# Editing an antibody Fv against a bacterial DUF1499 domain-containing protein

Target sequence: MTRELPPCRFWPNCVSSRSDAAARQRIEPFALSGDPVAAFARLKALVKELPRTEIVTSSEDYLHAVCRTPRNFADDVEFRLHPEEGVIHVRSASRFGIGDIGVNRERVEAIRRRLQAT

Starting antibody: VH: QVQLVQSGAEVKKPGASVKVSCKASGYTFTNYPIHWVRQAPGQGLEWMGYIFADFGFTKYNEKFKGKATMTSDTSASTAYMELSSLRSDDTAVYYCARILSPRDGAFAYWGQGTTVTVSS VL: DIVMTQSPSTLSASVGDRVTITCKASQSIEEYLAWYQQKPGKAPKLLISDADTLQSGVPSRFSGSGSGTEFTLTISSLQPDDFATYFCQQDRGTSYTFGQGTKLEIK

Predicted starting complex, target first:
Amino acid sequence: MTRELPPCRFWPNCVSSRSDAAARQRIEPFALSGDPVAAFARLKALVKELPRTEIVTSSEDYLHAVCRTPRNFADDVEFRLHPEEGVIHVRSASRFGIGDIGVNRERVEAIRRRLQAT
Amino acid sequence: QVQLVQSGAEVKKPGASVKVSCKASGYTFTNYPIHWVRQAPGQGLEWMGYIFADFGFTKYNEKFKGKATMTSDTSASTAYMELSSLRSDDTAVYYCARILSPRDGAFAYWGQGTTVTVSS
Amino acid sequence: DIVMTQSPSTLSASVGDRVTITCKASQSIEEYLAWYQQKPGKAPKLLISDADTLQSGVPSRFSGSGSGTEFTLTISSLQPDDFATYFCQQDRGTSYTFGQGTKLEIK
């Protein structure tokens, strides 16, 4: 069983695709299309090209990036490949609880739209 | 350096109330919840709940609803826990604690503990 | 509530022994399990987070393993400083629970 991303826990400035995420924190996972490994590689390439984004950790089934808003707030964005579920799970959270509410949701949805356009 | 410094020991009669303080330093107080943990003499640890000051969120372990009230003063970087209608079985050490990081919920930082003694 | 059950409740051992303490969750907590050491009169000290992540400054003789519902803390060669009470704790969500503790005593 693939390790799950951490839950959002206490922070409202956090979105999670976990099935147990609270309504205010919930966001849809990314549906896989085609080969799971290739799909995850496309996501990694897309994220690497985002503005103000630094890759922290990258492996076969995991990606951690730090994305900075125009106001320079650091957000941790994580993805984990779950081929058994046919999805890529996502978590996007403001670092240390600091950040603009709604930015994490918009970031994930923007990434989803860009990924679908490729 | 993160530090949590609690108020001193209290001796109370049954029926009284007590308010324990936990002053935080070394980080931005509103970025993390403050948790409270109880330890009765010779017993294990019990999670009581938390307060997240920035959002006004509290959550209580059901066992302590109606007994404990958690508040904070953001300008003083201080969390409080008030225990009401004290009984002898409220005698315990009360700790405040903070989690390690936004991604790791283990309690890395603990106050020194406040002993509350309730005696008839 | 997720119930955390430790075994044994008390463990007698000698310096140099390999010691294993077990913690069982009533439902899956994935890897969100912490281990604490507590000495009399002191606050608990975090040893291990996320089941197997050793905290800075904790000696390498401590290790953790497990996922799901069963977890172990191992001390590979017991030292005099290790005689204490050990607690596990689940931190999966926004409600936390501790195991009842394991007192590690000198034989």

The site on this DUF1499 protein consists mostly of loops. Target Phe10 and Trp11 sit among the antibody's hydrophobic side chains, with target Phe96 nearby, while target Arg3, Arg18 and Asp20 face the light chain.

HC and LC mark the antibody's heavy and light chains, each numbered sequentially. All structures and outcomes here come from computation rather than measurement. Each step edits the working design, the best so far.

## HC Asp104Glu/LC Tyr32Phe

HC Asp104, in CDR-H3, grazes target Arg9, and LC Tyr32, in CDR-L1, rests against target Pro6 and Pro7. Is this pair predicted to enhance affinity, reduce it or leave it alone?

To reduce it. The variant has no reliable pose, so contacts cannot show whether the longer acid or the missing hydroxyl matters.

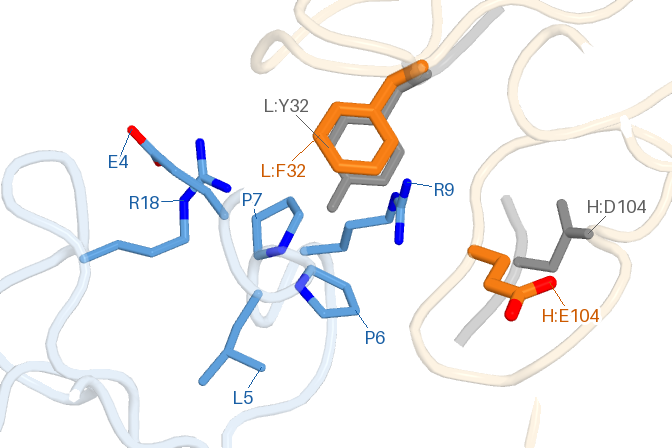
LC Tyr32Phe/HC Asp104Glu on the earlier pose near target Pro6, Pro7 and Arg9, with old side chains gray, new ones orange and target residues blue. Here and below, any dashes link polar atoms that lie close in one sampled model; the text follows the consensus of the predictions, so the two can differ.

## HC Asp54Asn

HC Asp54, in CDR-H2, has no consistent target contact. Does Asn make this a better predicted binder?

Yes, and the edit is kept. HC Asn54 only brushes target Gly97, so the gain may come from removing a charge beside a largely nonpolar loop.

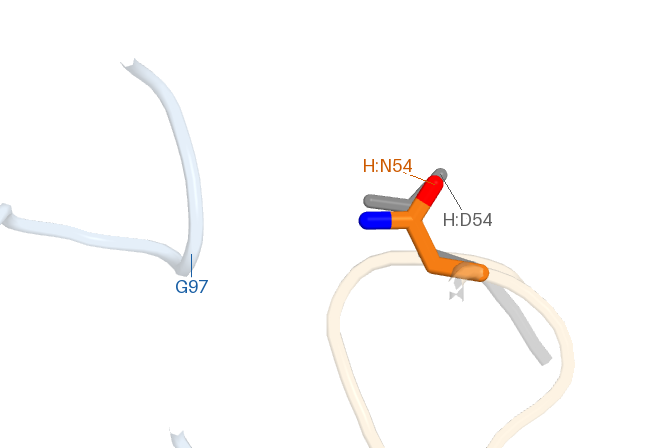
HC Asp54Asn beside target Gly97.

## HC Pro102Phe/LC Glu31Arg

HC Pro102, in CDR-H3, lies against target Trp11, and LC Glu31, in CDR-L1, just reaches target Arg3. Might this variant be expected to bind more poorly?

Yes, far poorer binding is expected, and no convincing pose emerges. The ring may crowd the interface, or the new arginine may repel target Arg3.

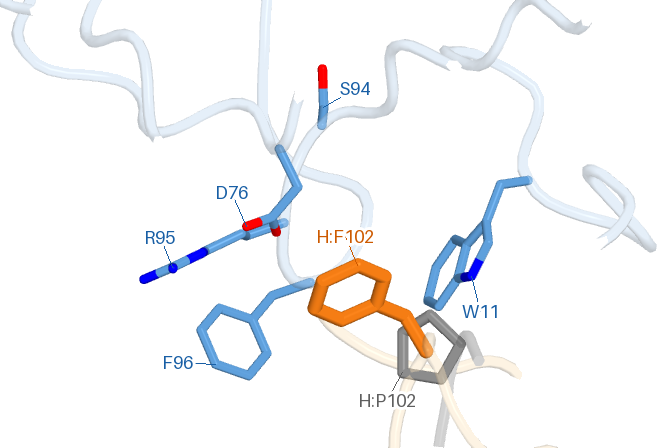
HC Pro102Phe among target Trp11, Ser94, Arg95 and Phe96.

## HC Asn31Tyr/LC Tyr32Glu

HC Asn31, in CDR-H1, hydrogen-bonds to target Trp11 and the backbone of target Phe96, which it also leans on. LC Tyr32 covers target Pro6 and Pro7. Can you tell whether this pair improves affinity?

Predicted affinity drops. HC Tyr31 meets target Ile98, and LC Glu32 forms a salt bridge with target Arg9, but the bridge from HC Arg103 to target Glu78 disappears. Losing that and the ring against the prolines may outweigh the gains.

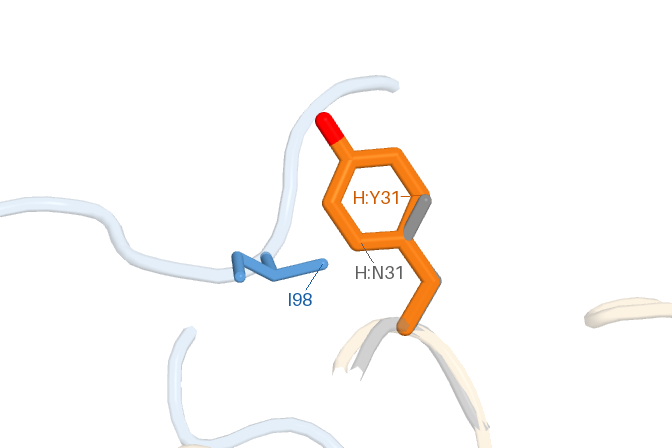
HC Asn31Tyr beside target Ile98.

## HC Tyr32Phe

HC Tyr32, in CDR-H1, contacts target Trp11. Does Phe confer improved recognition?

No, modelled recognition is about the same, and the working design keeps Tyr. HC Phe32 touches target Trp11 and Phe96, suggesting that the hydroxyl contributes little.

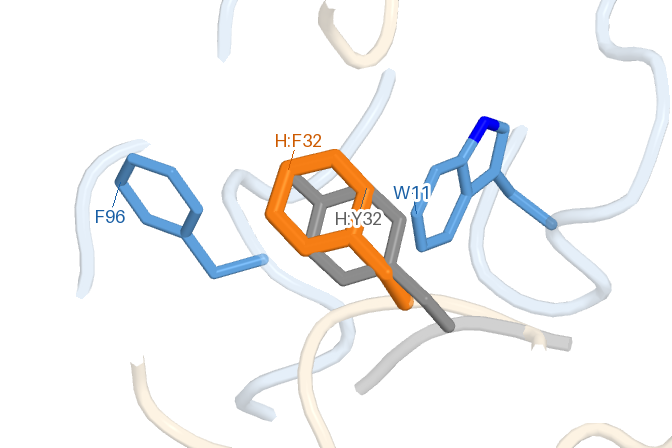
HC Tyr32Phe with target Trp11 and Phe96.

## HC Pro102Val

HC Pro102 sits against target Trp11. Does Val weaken predicted binding?

Yes, it does, leaving the pose uncertain. A side chain that branches close to the backbone may suit this loop poorly.

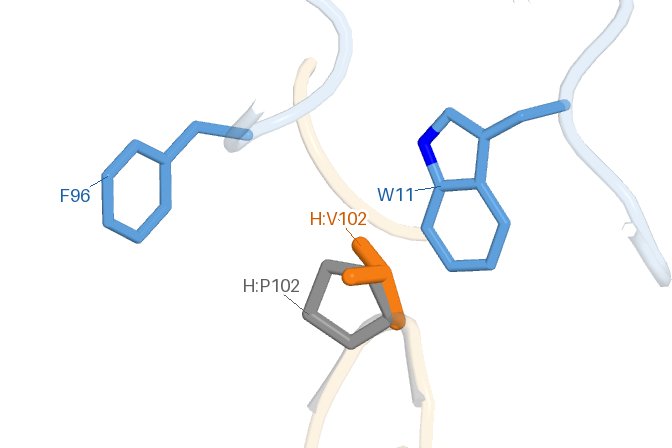
HC Pro102Val on the earlier pose, near target Trp11 and Phe96.

## HC Tyr32Ile/LC Gly93Asp

HC Tyr32 leans on target Trp11, while LC Gly93, in CDR-L3, skims target Arg9 and Phe10. Would you class this pair as affinity-enhancing, affinity-reducing or neutral?

Strongly affinity-reducing, by prediction, with no dependable pose. Either losing the aromatic ring or adding an acid at the interface could be responsible.

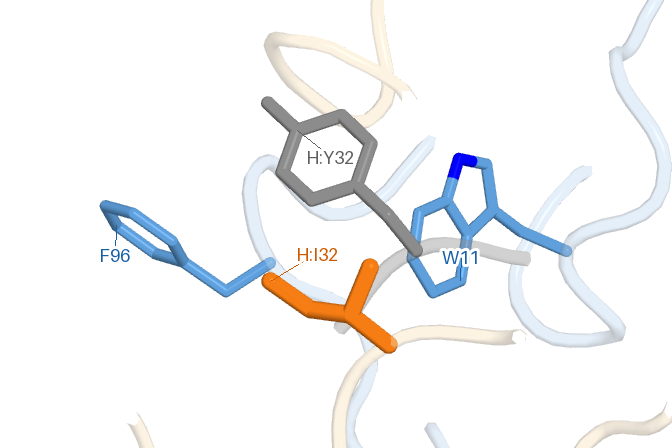
HC Tyr32Ile beside target Trp11 and Phe96.

## HC Phe55Leu/LC Gly93Ala

HC Phe55, in CDR-H2, covers target Pro12, and LC Gly93 lightly touches target Arg9 and Phe10. Do these edits make a better binder?

No, a worse one is predicted. HC Leu55 only grazes target Asn13, and LC Ala93 finds no lasting partner. Despite new contacts elsewhere, HC Tyr32 loses target Trp11 and HC His35 loses target Phe10, suggesting a looser hold on this loop.

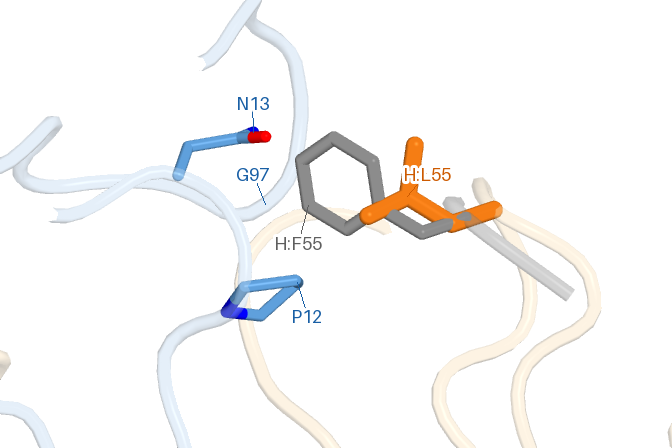
HC Phe55Leu near target Pro12, Asn13 and Gly97.

## LC Thr94Arg

LC Thr94, in CDR-L3, nestles against target Arg9 and Phe10. Might Arg be expected to bind more poorly?

Yes, poorer binding is expected, and the antibody cannot be placed reliably. Arginine is probably too long here, and may repel target Arg9.

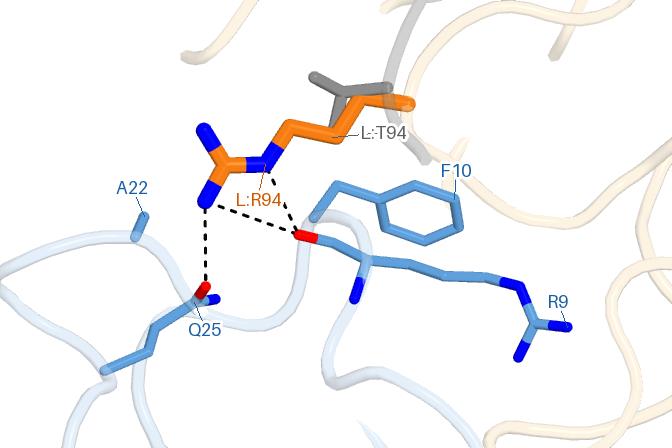
LC Thr94Arg with target Arg9, Phe10, Ala22 and Gln25.

## LC Asp91Ser

LC Asp91, in CDR-L3, holds target Arg9 through a backbone hydrogen bond and a salt bridge. Could you say whether Ser improves affinity?

Predicted affinity improves, and the edit is carried forward. LC Ser91 retains the hydrogen bond without the salt bridge. The contacts do not explain the gain, though partly burying an acid may have cost more than the bridge repaid.

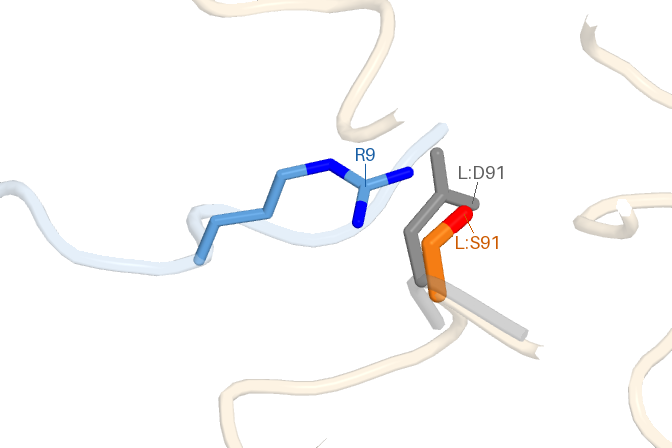
LC Asp91Ser beside target Arg9.

## HC Phe57Gln

HC Phe57, in CDR-H2, lies against target Pro12 and Arg24. Does Gln improve recognition of the target?

No, computed recognition worsens. HC Gln57 scarcely reaches target Pro12, and HC Asn31 loses its backbone hydrogen bond to target Trp11. Contacts gained elsewhere apparently cannot replace the ring's broad surface.

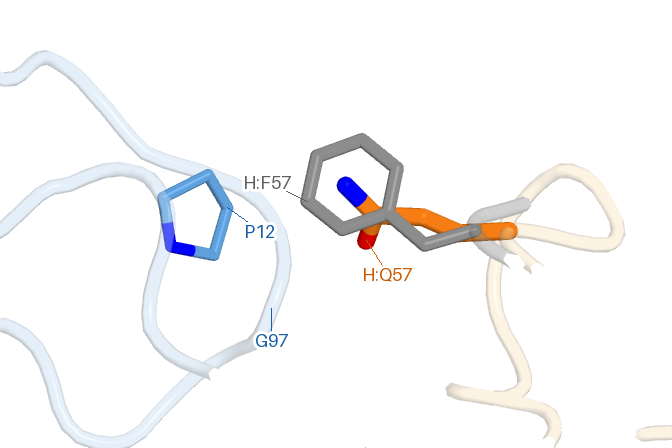
HC Phe57Gln near target Pro12 and Gly97.

## HC Pro102Gln/LC Gly93Leu

HC Pro102 now touches target Trp11 and Phe96, while LC Gly93 brushes target Arg9 and Phe10. Does this pair weaken binding?

No, it strengthens predicted binding, and both edits join the working design. HC Gln102 contacts target Trp11 and Arg95 and hydrogen-bonds to the backbone of target Ser94. LC Leu93 reaches target Pro7, and HC Arg103 gains a backbone hydrogen bond to target Arg9.

Glutamine offers a flexible polar tip that Val and Phe lack, and leucine has more nonpolar reach than Ala or Asp. Either edit, or both, could account for the gain.

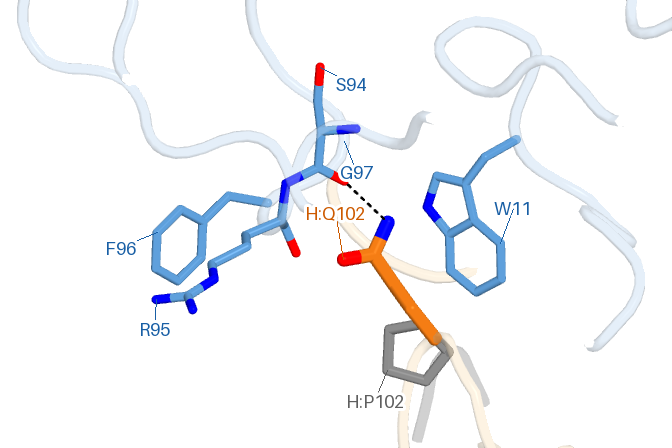
HC Pro102Gln among target Trp11, Ser94, Arg95 and Phe96.

## HC Phe55His/HC Ile99Tyr

HC Phe55 rests on target Pro12, and HC Ile99, in CDR-H3, on target Phe10 and Trp11. Should this pair enhance affinity, reduce it or be neutral?

It is predicted to reduce affinity sharply, with no trustworthy pose. Tyrosine may overfill the centre of the interface, and histidine may be too polar for its surroundings.

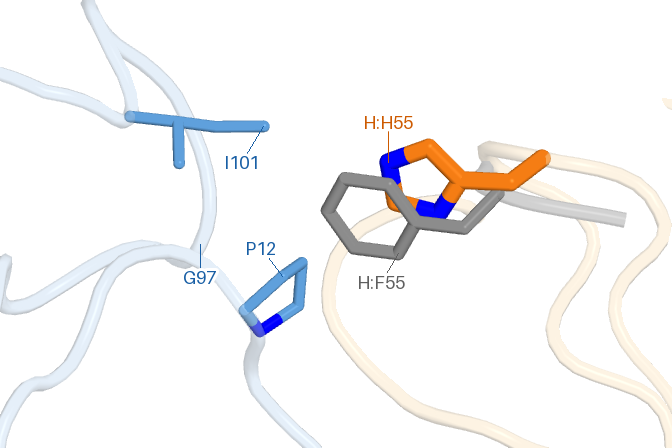
HC Phe55His on the earlier pose, near target Pro12, Gly97 and Ile101.

## HC Asn31Tyr/HC Tyr50Val

HC Asn31 touches target Phe96 and makes a backbone hydrogen bond to target Trp11. HC Tyr50, in CDR-H2, abuts target Phe10. Does this pair make a better binder?

Yes, by prediction, and both edits stay. HC Tyr31 lies against target Phe96 and Ile98, with a hydrogen bond between its backbone and that of target Gly97. HC Val50 still touches target Phe10, now joined by framework HC Trp47, and HC Asn54 meets target Ile98, although some contacts with target Phe10 and Trp11 lapse.

The smaller valine may let target Phe10 resettle while the new tyrosine covers the neighbouring loop. HC Asn31Tyr fares worse when paired with LC Tyr32Glu, which casts suspicion on that partner, but the backgrounds differ too.

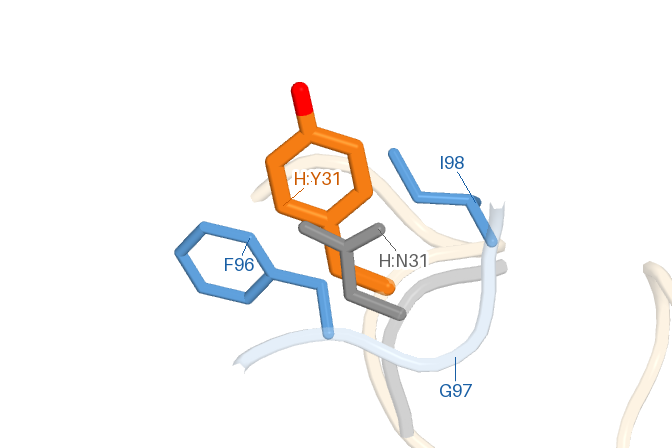
HC Asn31Tyr with target Phe96, Gly97 and Ile98.

## HC Tyr31Thr/LC Thr94Trp

HC Tyr31 spans target Phe96 to Ile98, and LC Thr94 adjoins target Arg9 and Phe10. Would you expect this variant to bind more poorly?

Yes, much poorer binding is expected, and no clear pose is found. Threonine probably covers less of the loop, while tryptophan may not fit.

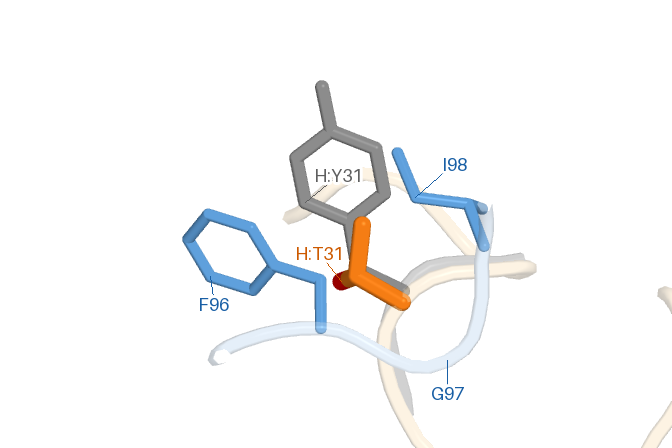
HC Tyr31Thr on the earlier pose, beside target Phe96, Gly97 and Ile98.

## LC Thr94Ile

LC Thr94 contacts target Arg9 and Phe10. Can you say whether Ile improves affinity?

Predicted affinity drops steeply. LC Ile94 keeps both contacts, but HC Trp47 loses target Phe10 and LC Leu93 loses target Pro7, while other contacts form. These shifts hardly explain so large a fall; threonine's size or hydroxyl may matter.

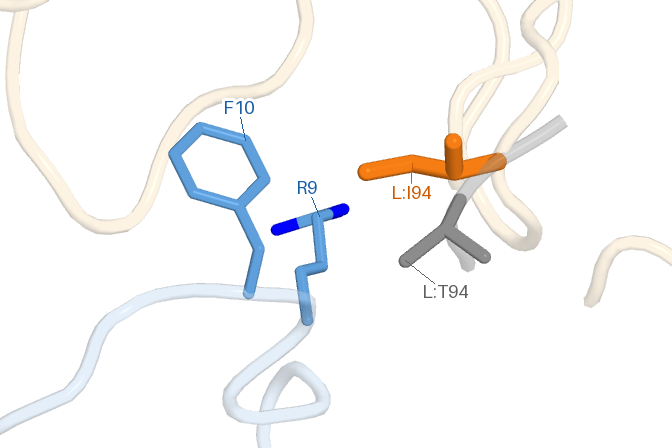
LC Thr94Ile beside target Arg9 and Phe10.

## The resulting design

The best design carries HC Asn31Tyr/Tyr50Val/Asp54Asn/Pro102Gln and LC Asp91Ser/Gly93Leu. It has a confidently modelled interface and is predicted to bind far better than the start.

Its sequence: VH: QVQLVQSGAEVKKPGASVKVSCKASGYTFTYYPIHWVRQAPGQGLEWMGVIFANFGFTKYNEKFKGKATMTSDTSASTAYMELSSLRSDDTAVYYCARILSQRDGAFAYWGQGTTVTVSS VL: DIVMTQSPSTLSASVGDRVTITCKASQSIEEYLAWYQQKPGKAPKLLISDADTLQSGVPSRFSGSGSGTEFTLTISSLQPDDFATYFCQQSRLTSYTFGQGTKLEIK

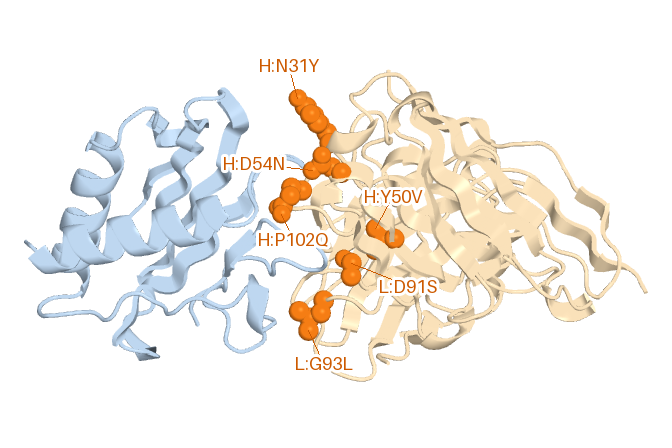
The whole complex, with the target pale blue, the antibody pale orange and changed side chains as orange spheres.

## What this target wants

The predictions favor a hydrophobic cradle for target Phe10, Trp11 and Pro12, including HC Phe52, Phe55 and Ile99 and LC Tyr96. They favor retaining rings at HC 32, HC 57 and LC 32, and neutral polar residues over Asp at HC 54 and LC 91. Around this core, modelled salt bridges reach target Arg3, Arg18, Asp20 and Glu78.

Two combinations are favored as pairs: aromatic HC Tyr31 against the target's Phe96–Ile98 loop with compact HC Val50, and hydrogen-bonding HC Gln102 with nonpolar LC Leu93 against target Pro7.

The predictions argue against Val at HC 102, Gln at HC 57 and, most consistently, enlarging LC Thr94, where every variant tried fares worse.